# A helical minibinder against ribosomal protein L7ae

The site on 50S ribosomal protein L7ae from Bacillaceae posed a problem of mixed chemistry. A phenylalanine and a tyrosine lay on a helical surface among lysines, an aspartate and small polar residues. A binder had to cover aromatic rings while offering partners to charged groups that would otherwise be surrounded by water.

Target sequence: MNDKALSFLGLAARAGELKSGDDTVLKTVQAKKAHLVIVAGDASANTIKKFTDKTSFYSCPFRVAGTKADLGAAIGKEARTILSVTERGFAKKLIKLIDEEIK

Starting binder sequence: SEFVRELAENLRRSRNVLEDLLKNAKPQFREDLEYYIKVIQELEKKVPEIENASDEEAKEIVEEFEETKKKIDELFDAIYIAMDEAAQ

Co-folded model of the target and the binder:
Amino acid sequence: MNDKALSFLGLAARAGELKSGDDTVLKTVQAKKAHLVIVAGDASANTIKKFTDKTSFYSCPFRVAGTKADLGAAIGKEARTILSVTERGFAKKLIKLIDEEIK
Amino acid sequence: SEFVRELAENLRRSRNVLEDLLKNAKPQFREDLEYYIKVIQELEKKVPEIENASDEEAKEIVEEFEETKKKIDELFDAIYIAMDEAAQ
Repeated sequence: MNDKALSFLGLAARAGELKSGDDTVLKTVQAKKAHLVIVAGDASANTIKKFTDKTSFYSCPFRVAGTKADLGAAIGKEARTILSVTERGFAKKLIKLIDEEIK
Repeated sequence: SEFVRELAENLRRSRNVLEDLLKNAKPQFREDLEYYIKVIQELEKKVPEIENASDEEAKEIVEEFEETKKKIDELFDAIYIAMDEAAQ
């Protein structure tokens, strides 16, 4: 993940629009409150598969990006495997920033 | 309508997820996966009917959709727990 995406992720966290943790993120997806789910690239294959399937099932945008350390540091916390963005505007901007890096 | 298109797209995605899981399903999950694939296929036929349905008929279809998704989500949890246990 580039520095712009990580910085903006931190902004979303400070705005209270970011959730972390397996069960918490799944609940936001199930309630249709998650507008983007990010799974760390160094997550286990089973974790990536699970969230790929779950986000597809609920029609939630999904990205594999960053590392556990990157995601944790961006939000001022320990390593995090999975995040959900619960505000549409932040989610759209993050998707754009993440997708620009992959180019 | 956009609502009907979103329901239909969600059903299609849900069926694709179940079909993918079925490819490598453990025997204990195979029958349930096959059952819900069929249930989704029947719902895919019902959802377009919402456009011309009474409010009560539309409500019944939406309720069936939501209940079906709840049951499938419970099946997913059982499958992913079994996958995690096998990885230990």

The 88-residue binder faced the target with helices 1 and 3. Each variant was made from the incumbent, meaning the best design so far, and compared with it. Every structure and binding effect described here was predicted by computation, not measured.

## 1. R13S, K69W and Y80Q

The binder's R13, on helix 1, only grazed target S56 and S59. On helix 3, K69 lay against target F57 and hydrogen-bonded to its backbone, while Y80 covered target K50, D53 and K54 and hydrogen-bonded to D53. With all three replaced, the predicted interaction lost strength against the incumbent. No reliable pose emerged. Glutamine's smaller surface may have mattered, but the edits could not be separated.

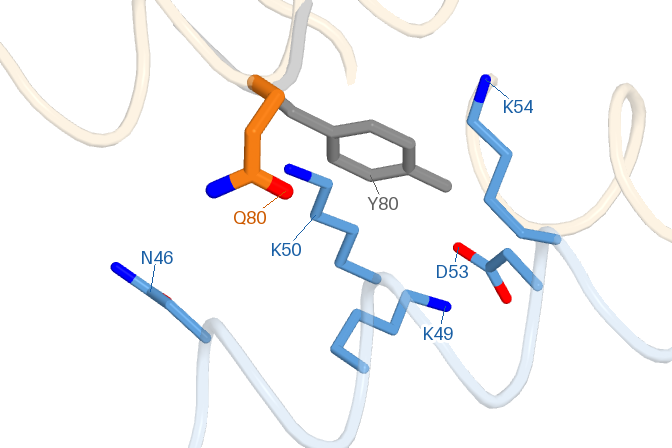
Y80Q laid onto the earlier design's pose, with the old side chain gray, the new one orange, and target N46, K49, K50, D53 and K54 blue. Dashes in these pictures mark polar contacts in a single prediction; the text goes by what most predictions agree on, which may be fewer bonds.

## 2. N10F

The amide of binder N10, on helix 1, hydrogen-bonded to target S59 and the backbone of F57. The phenylalanine variant was predicted to bind less strongly than the incumbent. Its placement was uncertain, but a bulky ring unable to make those bonds was probably a poor match for this polar spot.

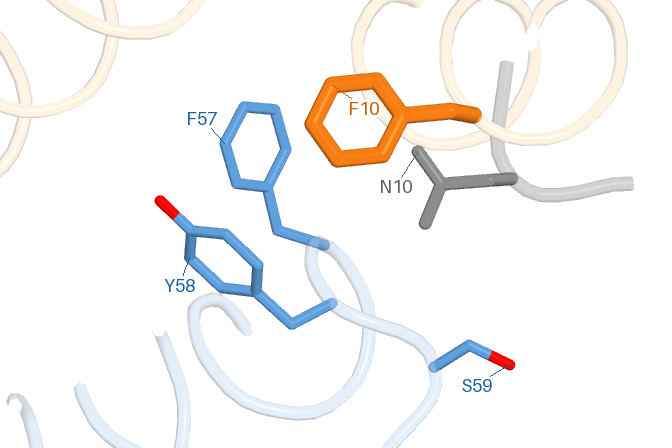
N10F beside target F57, Y58 and S59.

## 3. N10S, R13Y and V17A

These edits ran along binder helix 1, where N10 bonded to target F57 and S59, R13 brushed target S56 and S59, and V17 rested on target D53. Following the three edits, predicted binding was reduced. The model gave no dependable contacts. Shortening two contacting side chains together may have left the helix poorly supported, although the new tyrosine could also have contributed.

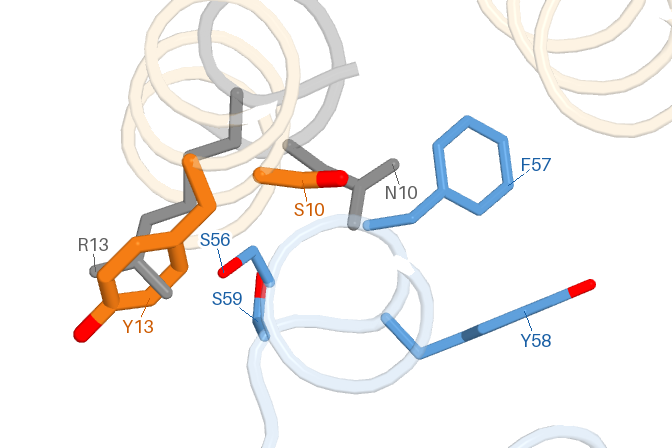
N10S and R13Y with target S56, F57, Y58 and S59.

## 4. I72R

I72, on binder helix 3, supplied a branched hydrocarbon surface for target F57. In this binder, I72R reduced computed binding. The complex could not be modelled with confidence. I suspect that a long, charged side chain was costly in a position that had offered the ring compact, nonpolar packing.

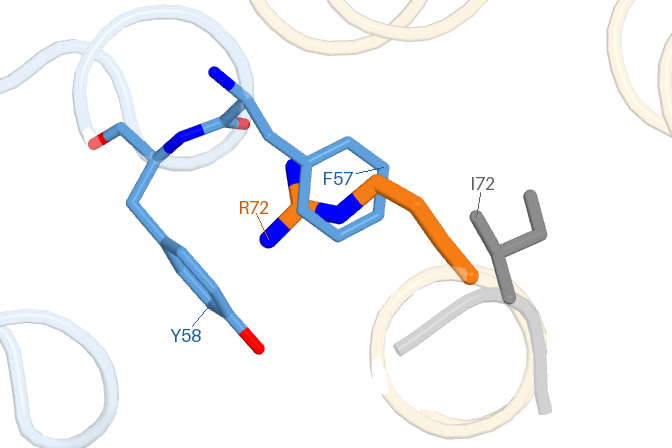
I72R laid onto the earlier design's pose, near target F57 and Y58.

## 5. I72M, Y80W and M83L

Along binder helix 3, I72 touched target F57, Y80 spanned target K50, D53 and K54, and M83 just reached target N46 and K49. Judged against the incumbent, the variant's modelled hold was looser. It had no trustworthy pose. All three edits preserved broad chemical character, so altered shape, or loss of the tyrosine's hydrogen bond to target D53, may have been responsible.

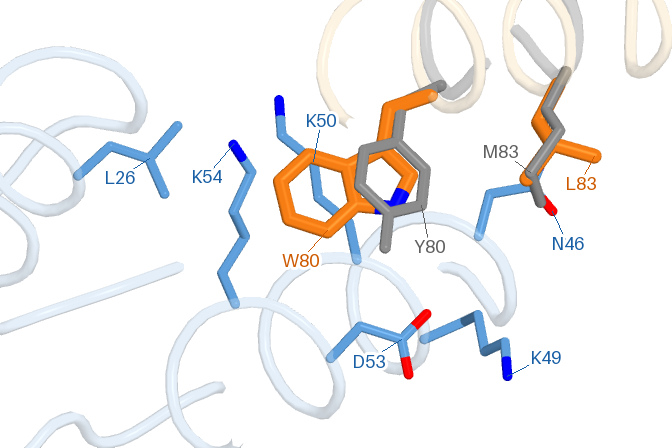
Y80W and M83L laid onto the earlier design's pose, with target L26, N46, K49, K50, D53 and K54.

## 6. L21H, K69R and I72A

Binder L21 sat on helix 1 at the fringe of target K49 and D53, whereas binder K69 and I72 both pressed against target F57. The variant was expected to bind worse than the incumbent. Its contacts remained unresolved. Alanine would remove much of the packing available at position 72, a plausible cost that was not tested alone.

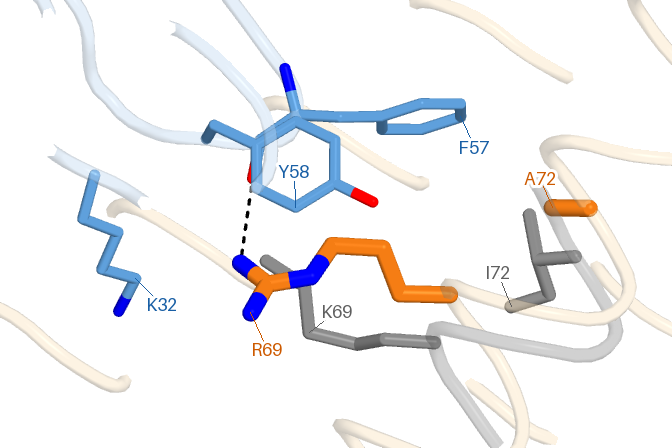
K69R and I72A beside target K32, F57 and Y58.

## 7. N10L

Leucine resembles asparagine in outline but lacks the amide through which binder N10 engaged target S59 and the F57 backbone. The predicted interaction weakened relative to the incumbent. No pose was secure, but together with N10F, the result suggested that nonpolar side chains suited this position poorly even without a large ring.

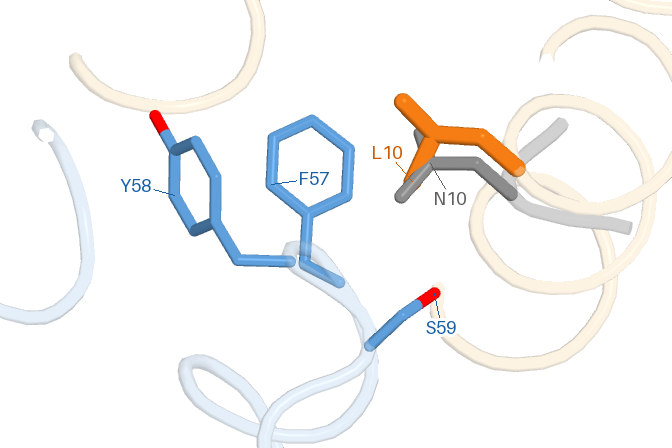
N10L with target F57, Y58 and S59.

## 8. D73F

D73, on binder helix 3, formed a salt bridge with target K54, hydrogen-bonded to target Q30 and Y58, and also leaned on Y58. With phenylalanine there, the variant was computed to bind less strongly than the incumbent. It lacked a reliable placement. Any aromatic packing on offer presumably failed to repay the loss of the carboxylate and its polar partners.

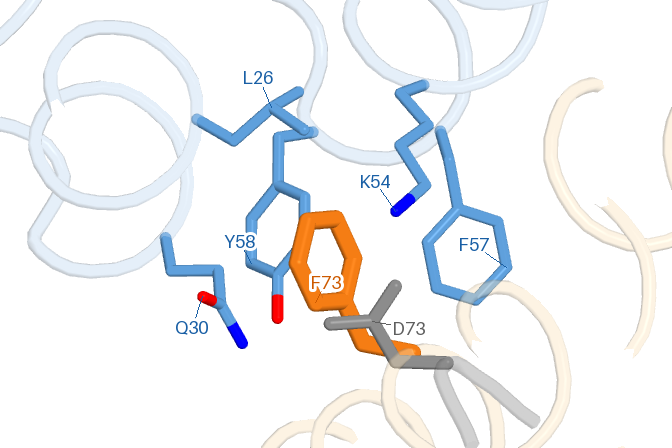
D73F among target L26, Q30, K54, F57 and Y58.

## 9. R13N, L21R and M83T

All three binder positions were peripheral: R13 lay near target S56 and S59, L21 near target K49 and D53, and M83 near target N46 and K49. After these edits, predicted binding fell. No clear pose was obtained. An arginine at 21 might have been repelled by target K49, but such light starting contacts did not identify a cause.

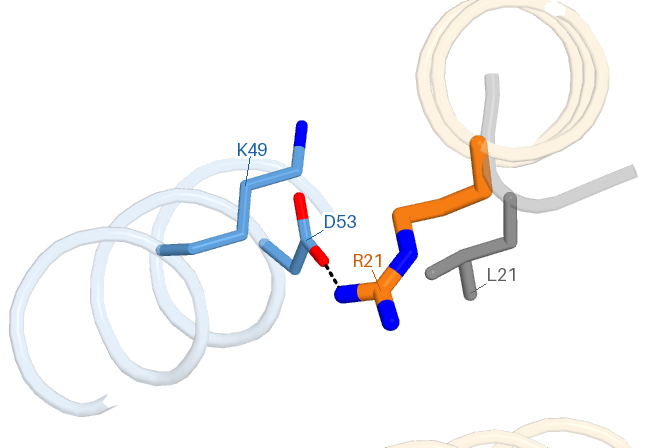
L21R near target K49 and D53.

## 10. D84H

Near the end of binder helix 3, D84 made only glancing contact with target N46. Histidine here reduced modelled binding. The variant's arrangement was uncertain, and the original contact explained little. Removing a negative charge opposite a lysine-rich surface was one possible cost.

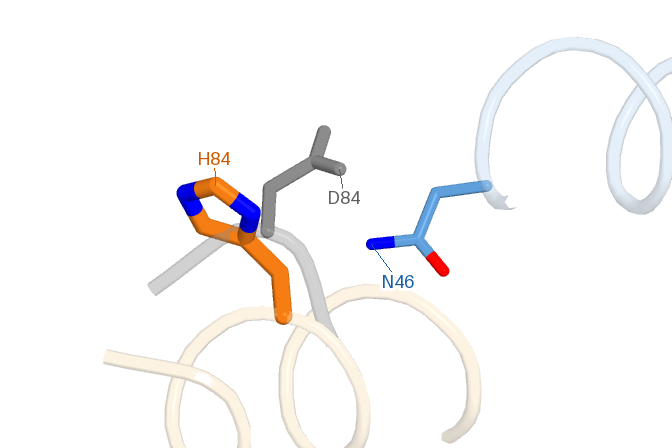
D84H beside target N46.

## 11. D73Q

This edit put a longer, neutral amide where binder D73 had engaged target Q30, K54 and Y58. Compared with the incumbent, the variant had a looser predicted hold. No firm contacts could be assigned. Since glutamine can still hydrogen-bond, this result and D73F together pointed to aspartate's charge, its short reach, or both.

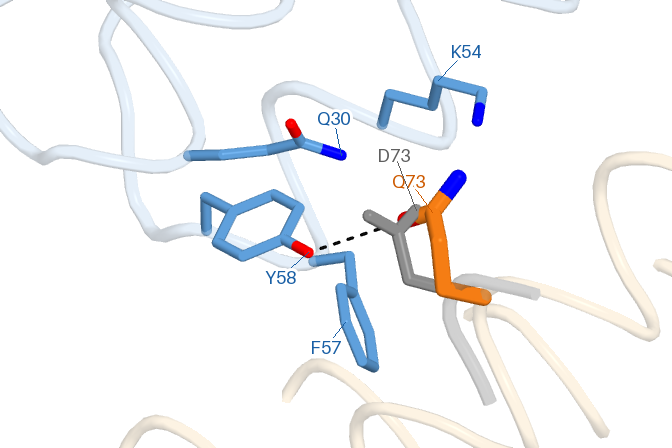
D73Q with target Q30, K54, F57 and Y58.

## 12. V17Y

Binder V17 presented a small hydrophobic side chain to target D53 from helix 1. The tyrosine variant was expected to bind worse than the incumbent. It could not be placed with confidence, perhaps because the ring needed more room than the space between the helices allowed.

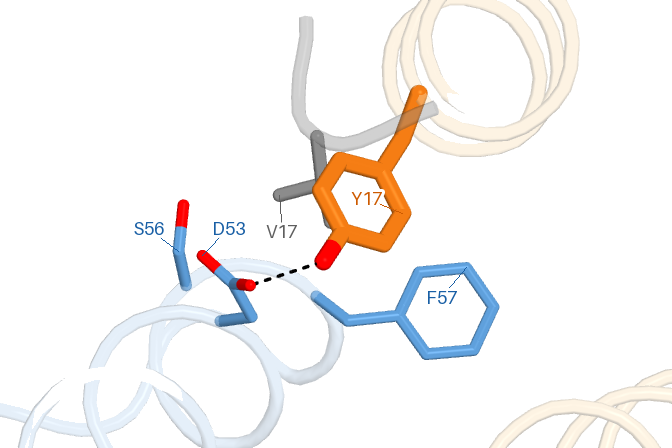
V17Y near target D53, S56 and F57.

## 13. R13N

Here binder R13, which skimmed target S56 and S59, became asparagine with no accompanying edits. The predicted interaction gained strength, and this variant became the incumbent. N13 touched the same serines just as lightly, so contacts did not explain the gain. Shedding a positive charge near a lysine-rich site may have helped. The loss in variant 9 now seemed attributable to L21R, M83T or the combination of edits.

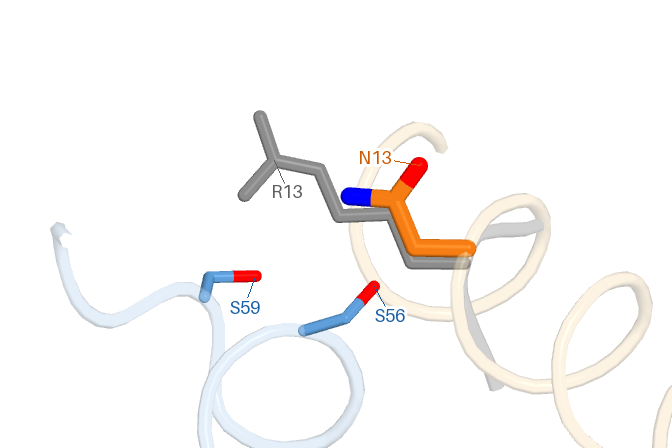
R13N beside target S56 and S59.

## 14. F76R

The ring of F76, on binder helix 3, lay against target K54 and F57. The arginine variant was predicted to bind far less strongly than the incumbent. No dependable pose remained. Arginine would bring positive charge toward target K54 while withdrawing nonpolar surface from F57, which probably made it doubly unfavorable.

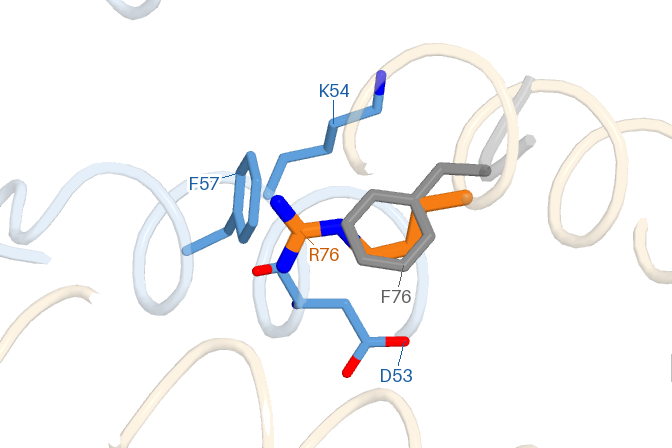
F76R laid onto the earlier design's pose, with target D53, K54 and F57.

## 15. E34K, E74K and F76L

Binder E34, on helix 2, and E74, on helix 3, had no persistent target contacts, while F76 touched target K54 and F57. Following these edits, predicted binding was enhanced, and all three were carried forward.

L76 kept the packing against target F57 but not K54. Neither new lysine found a steady partner, and binder K69 now approached the like-charged target K32. These contacts offered no clear reason for the gain, though they suggested that position 76 could be nonpolar without being aromatic.

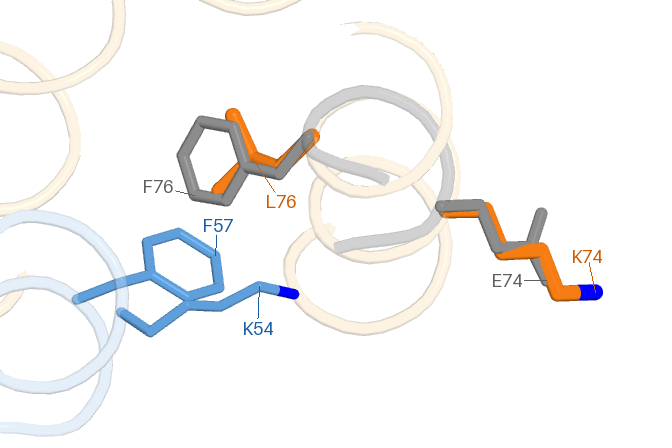
F76L and E74K with target K54 and F57.

## 16. Q41E and E66D

In the incumbent, Q41 on helix 2 made no lasting contact with the target, and E66 on helix 3 formed a salt bridge with target K32. Together, the edits greatly boosted computed binding, giving a new incumbent.

Neither E41 nor D66 steadily touched the target, so that salt bridge was gone. However, binder K69 no longer sat close to target K32 and recovered the hydrogen bond to the F57 backbone seen in the starting design. Binder D73 also gained packing against F57. Better seating around that ring may have explained the improvement, but neither edit could take the credit alone.

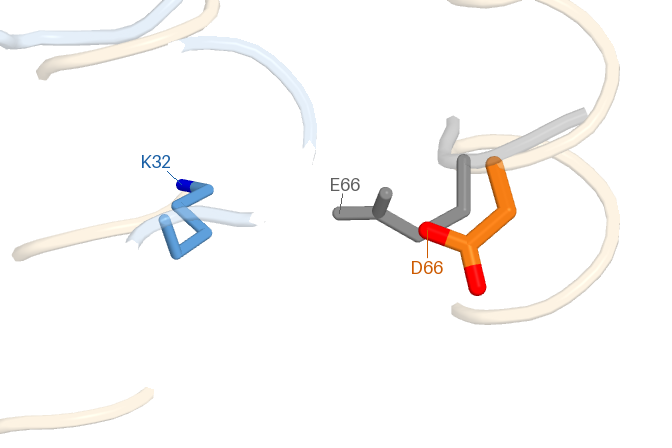
E66D near target K32.

## 17. N10S and V17I

On binder helix 1, these edits shortened N10, which bonded to target F57 and S59, and enlarged V17, which rested on target D53. The modelled hold was about as firm as that of the incumbent, which was retained.

S10 lost both hydrogen bonds and merely brushed target F57. Meanwhile, I17 reached target S56 and F57 as well as D53, and binder N13 gained a hydrogen bond to the S56 backbone. The added contacts plausibly offset the lost ones.

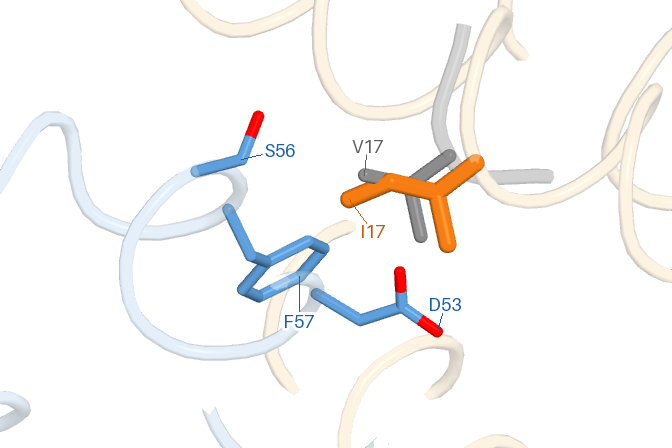
V17I beside target D53, S56 and F57.

## 18. M83Q and D84A

In the incumbent, both of these helix 3 residues hydrogen-bonded to target N46, M83 by way of a backbone bond. The variant was expected to bind far worse. Q83 only grazed N46, and A84 had no stable contact, suggesting that this end of the helix had lost its anchor. D84H had also removed the aspartate and fared worse, but the share due to each edit here remained unknown.

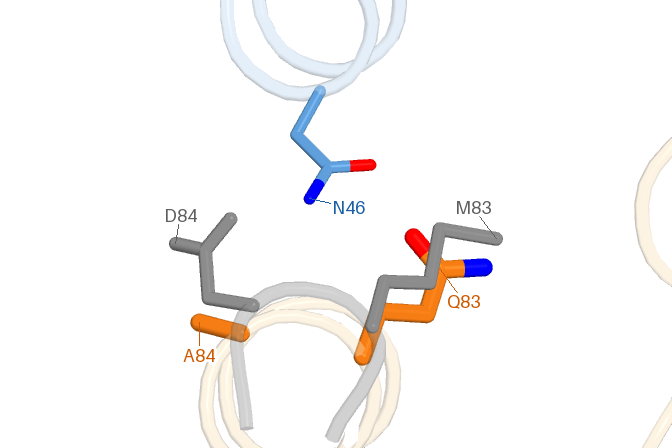
M83Q and D84A with target N46.

## 19. V17I, D20Y and D73A

Binder V17 touched target D53, and D20 formed a salt bridge with target K49 while lying near the like-charged D53. Binder D73 engaged target Q30, K54, F57 and Y58. The predicted interaction lost a great deal of strength against the incumbent, and no credible pose emerged. Because V17I had been tolerated alongside N10S, removing two carboxylates that paired with target lysines seemed the likelier cause.

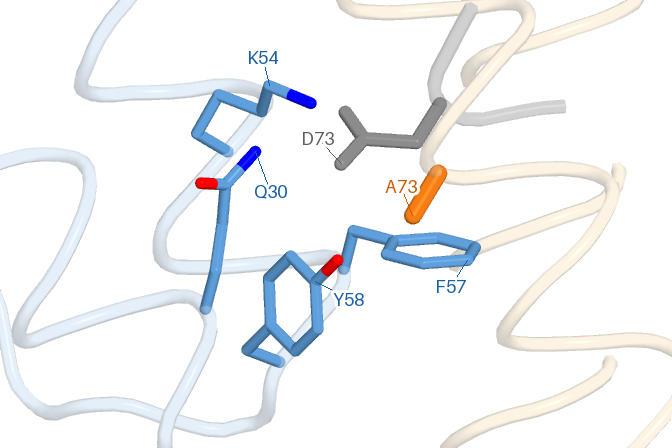
D73A among target Q30, K54, F57 and Y58.

## The best design and what the target favors

Variant 16 was the best overall and was predicted to bind far better than the start, with a confidently modelled interface. It carried R13N, E34K, Q41E, E66D, E74K and F76L.

Final binder sequence: SEFVRELAENLRNSRNVLEDLLKNAKPQFREDLKYYIKVIEELEKKVPEIENASDEEAKEIVEEFDETKKKIDKLLDAIYIAMDEAAQ

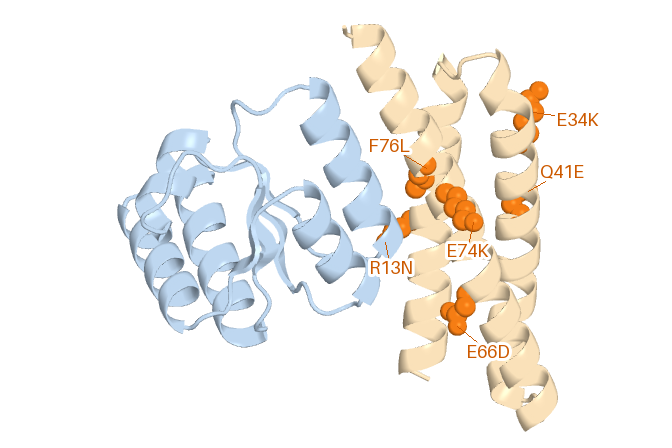
The whole final complex, with the target pale blue, the binder pale orange, and side chains that differ from the start as orange spheres.

The predictions favored a binder that surrounded target F57, using S14, K69, I72, D73 and L76. Positions 72 and 76 suited nonpolar side chains, and arginine was unfavorable at either. Binder position 17 suited valine, or isoleucine in the company of N10S, but not tyrosine. At position 10, asparagine supplied hydrogen bonds that leucine and phenylalanine could not, and serine broke even only when other contacts grew. Asparagine was preferred to arginine at the peripheral position 13.

Around that center, the predictions favored acidic partners for the target's lysines: binder D20 for K49, and binder D73 and D77 for K54. The evidence was clearest for D73, where neither an amide nor a ring served as well. Binder Y80 covered target K50, D53 and K54, and binder M83 and D84 held target N46. Every variant that altered these three binder residues fared worse, although mostly with other edits present. On these predictions, a designer should avoid placing arginine in the nonpolar packing around target F57, adding bulky rings at binder positions 10 and 17, or stripping the aspartates from the binding face.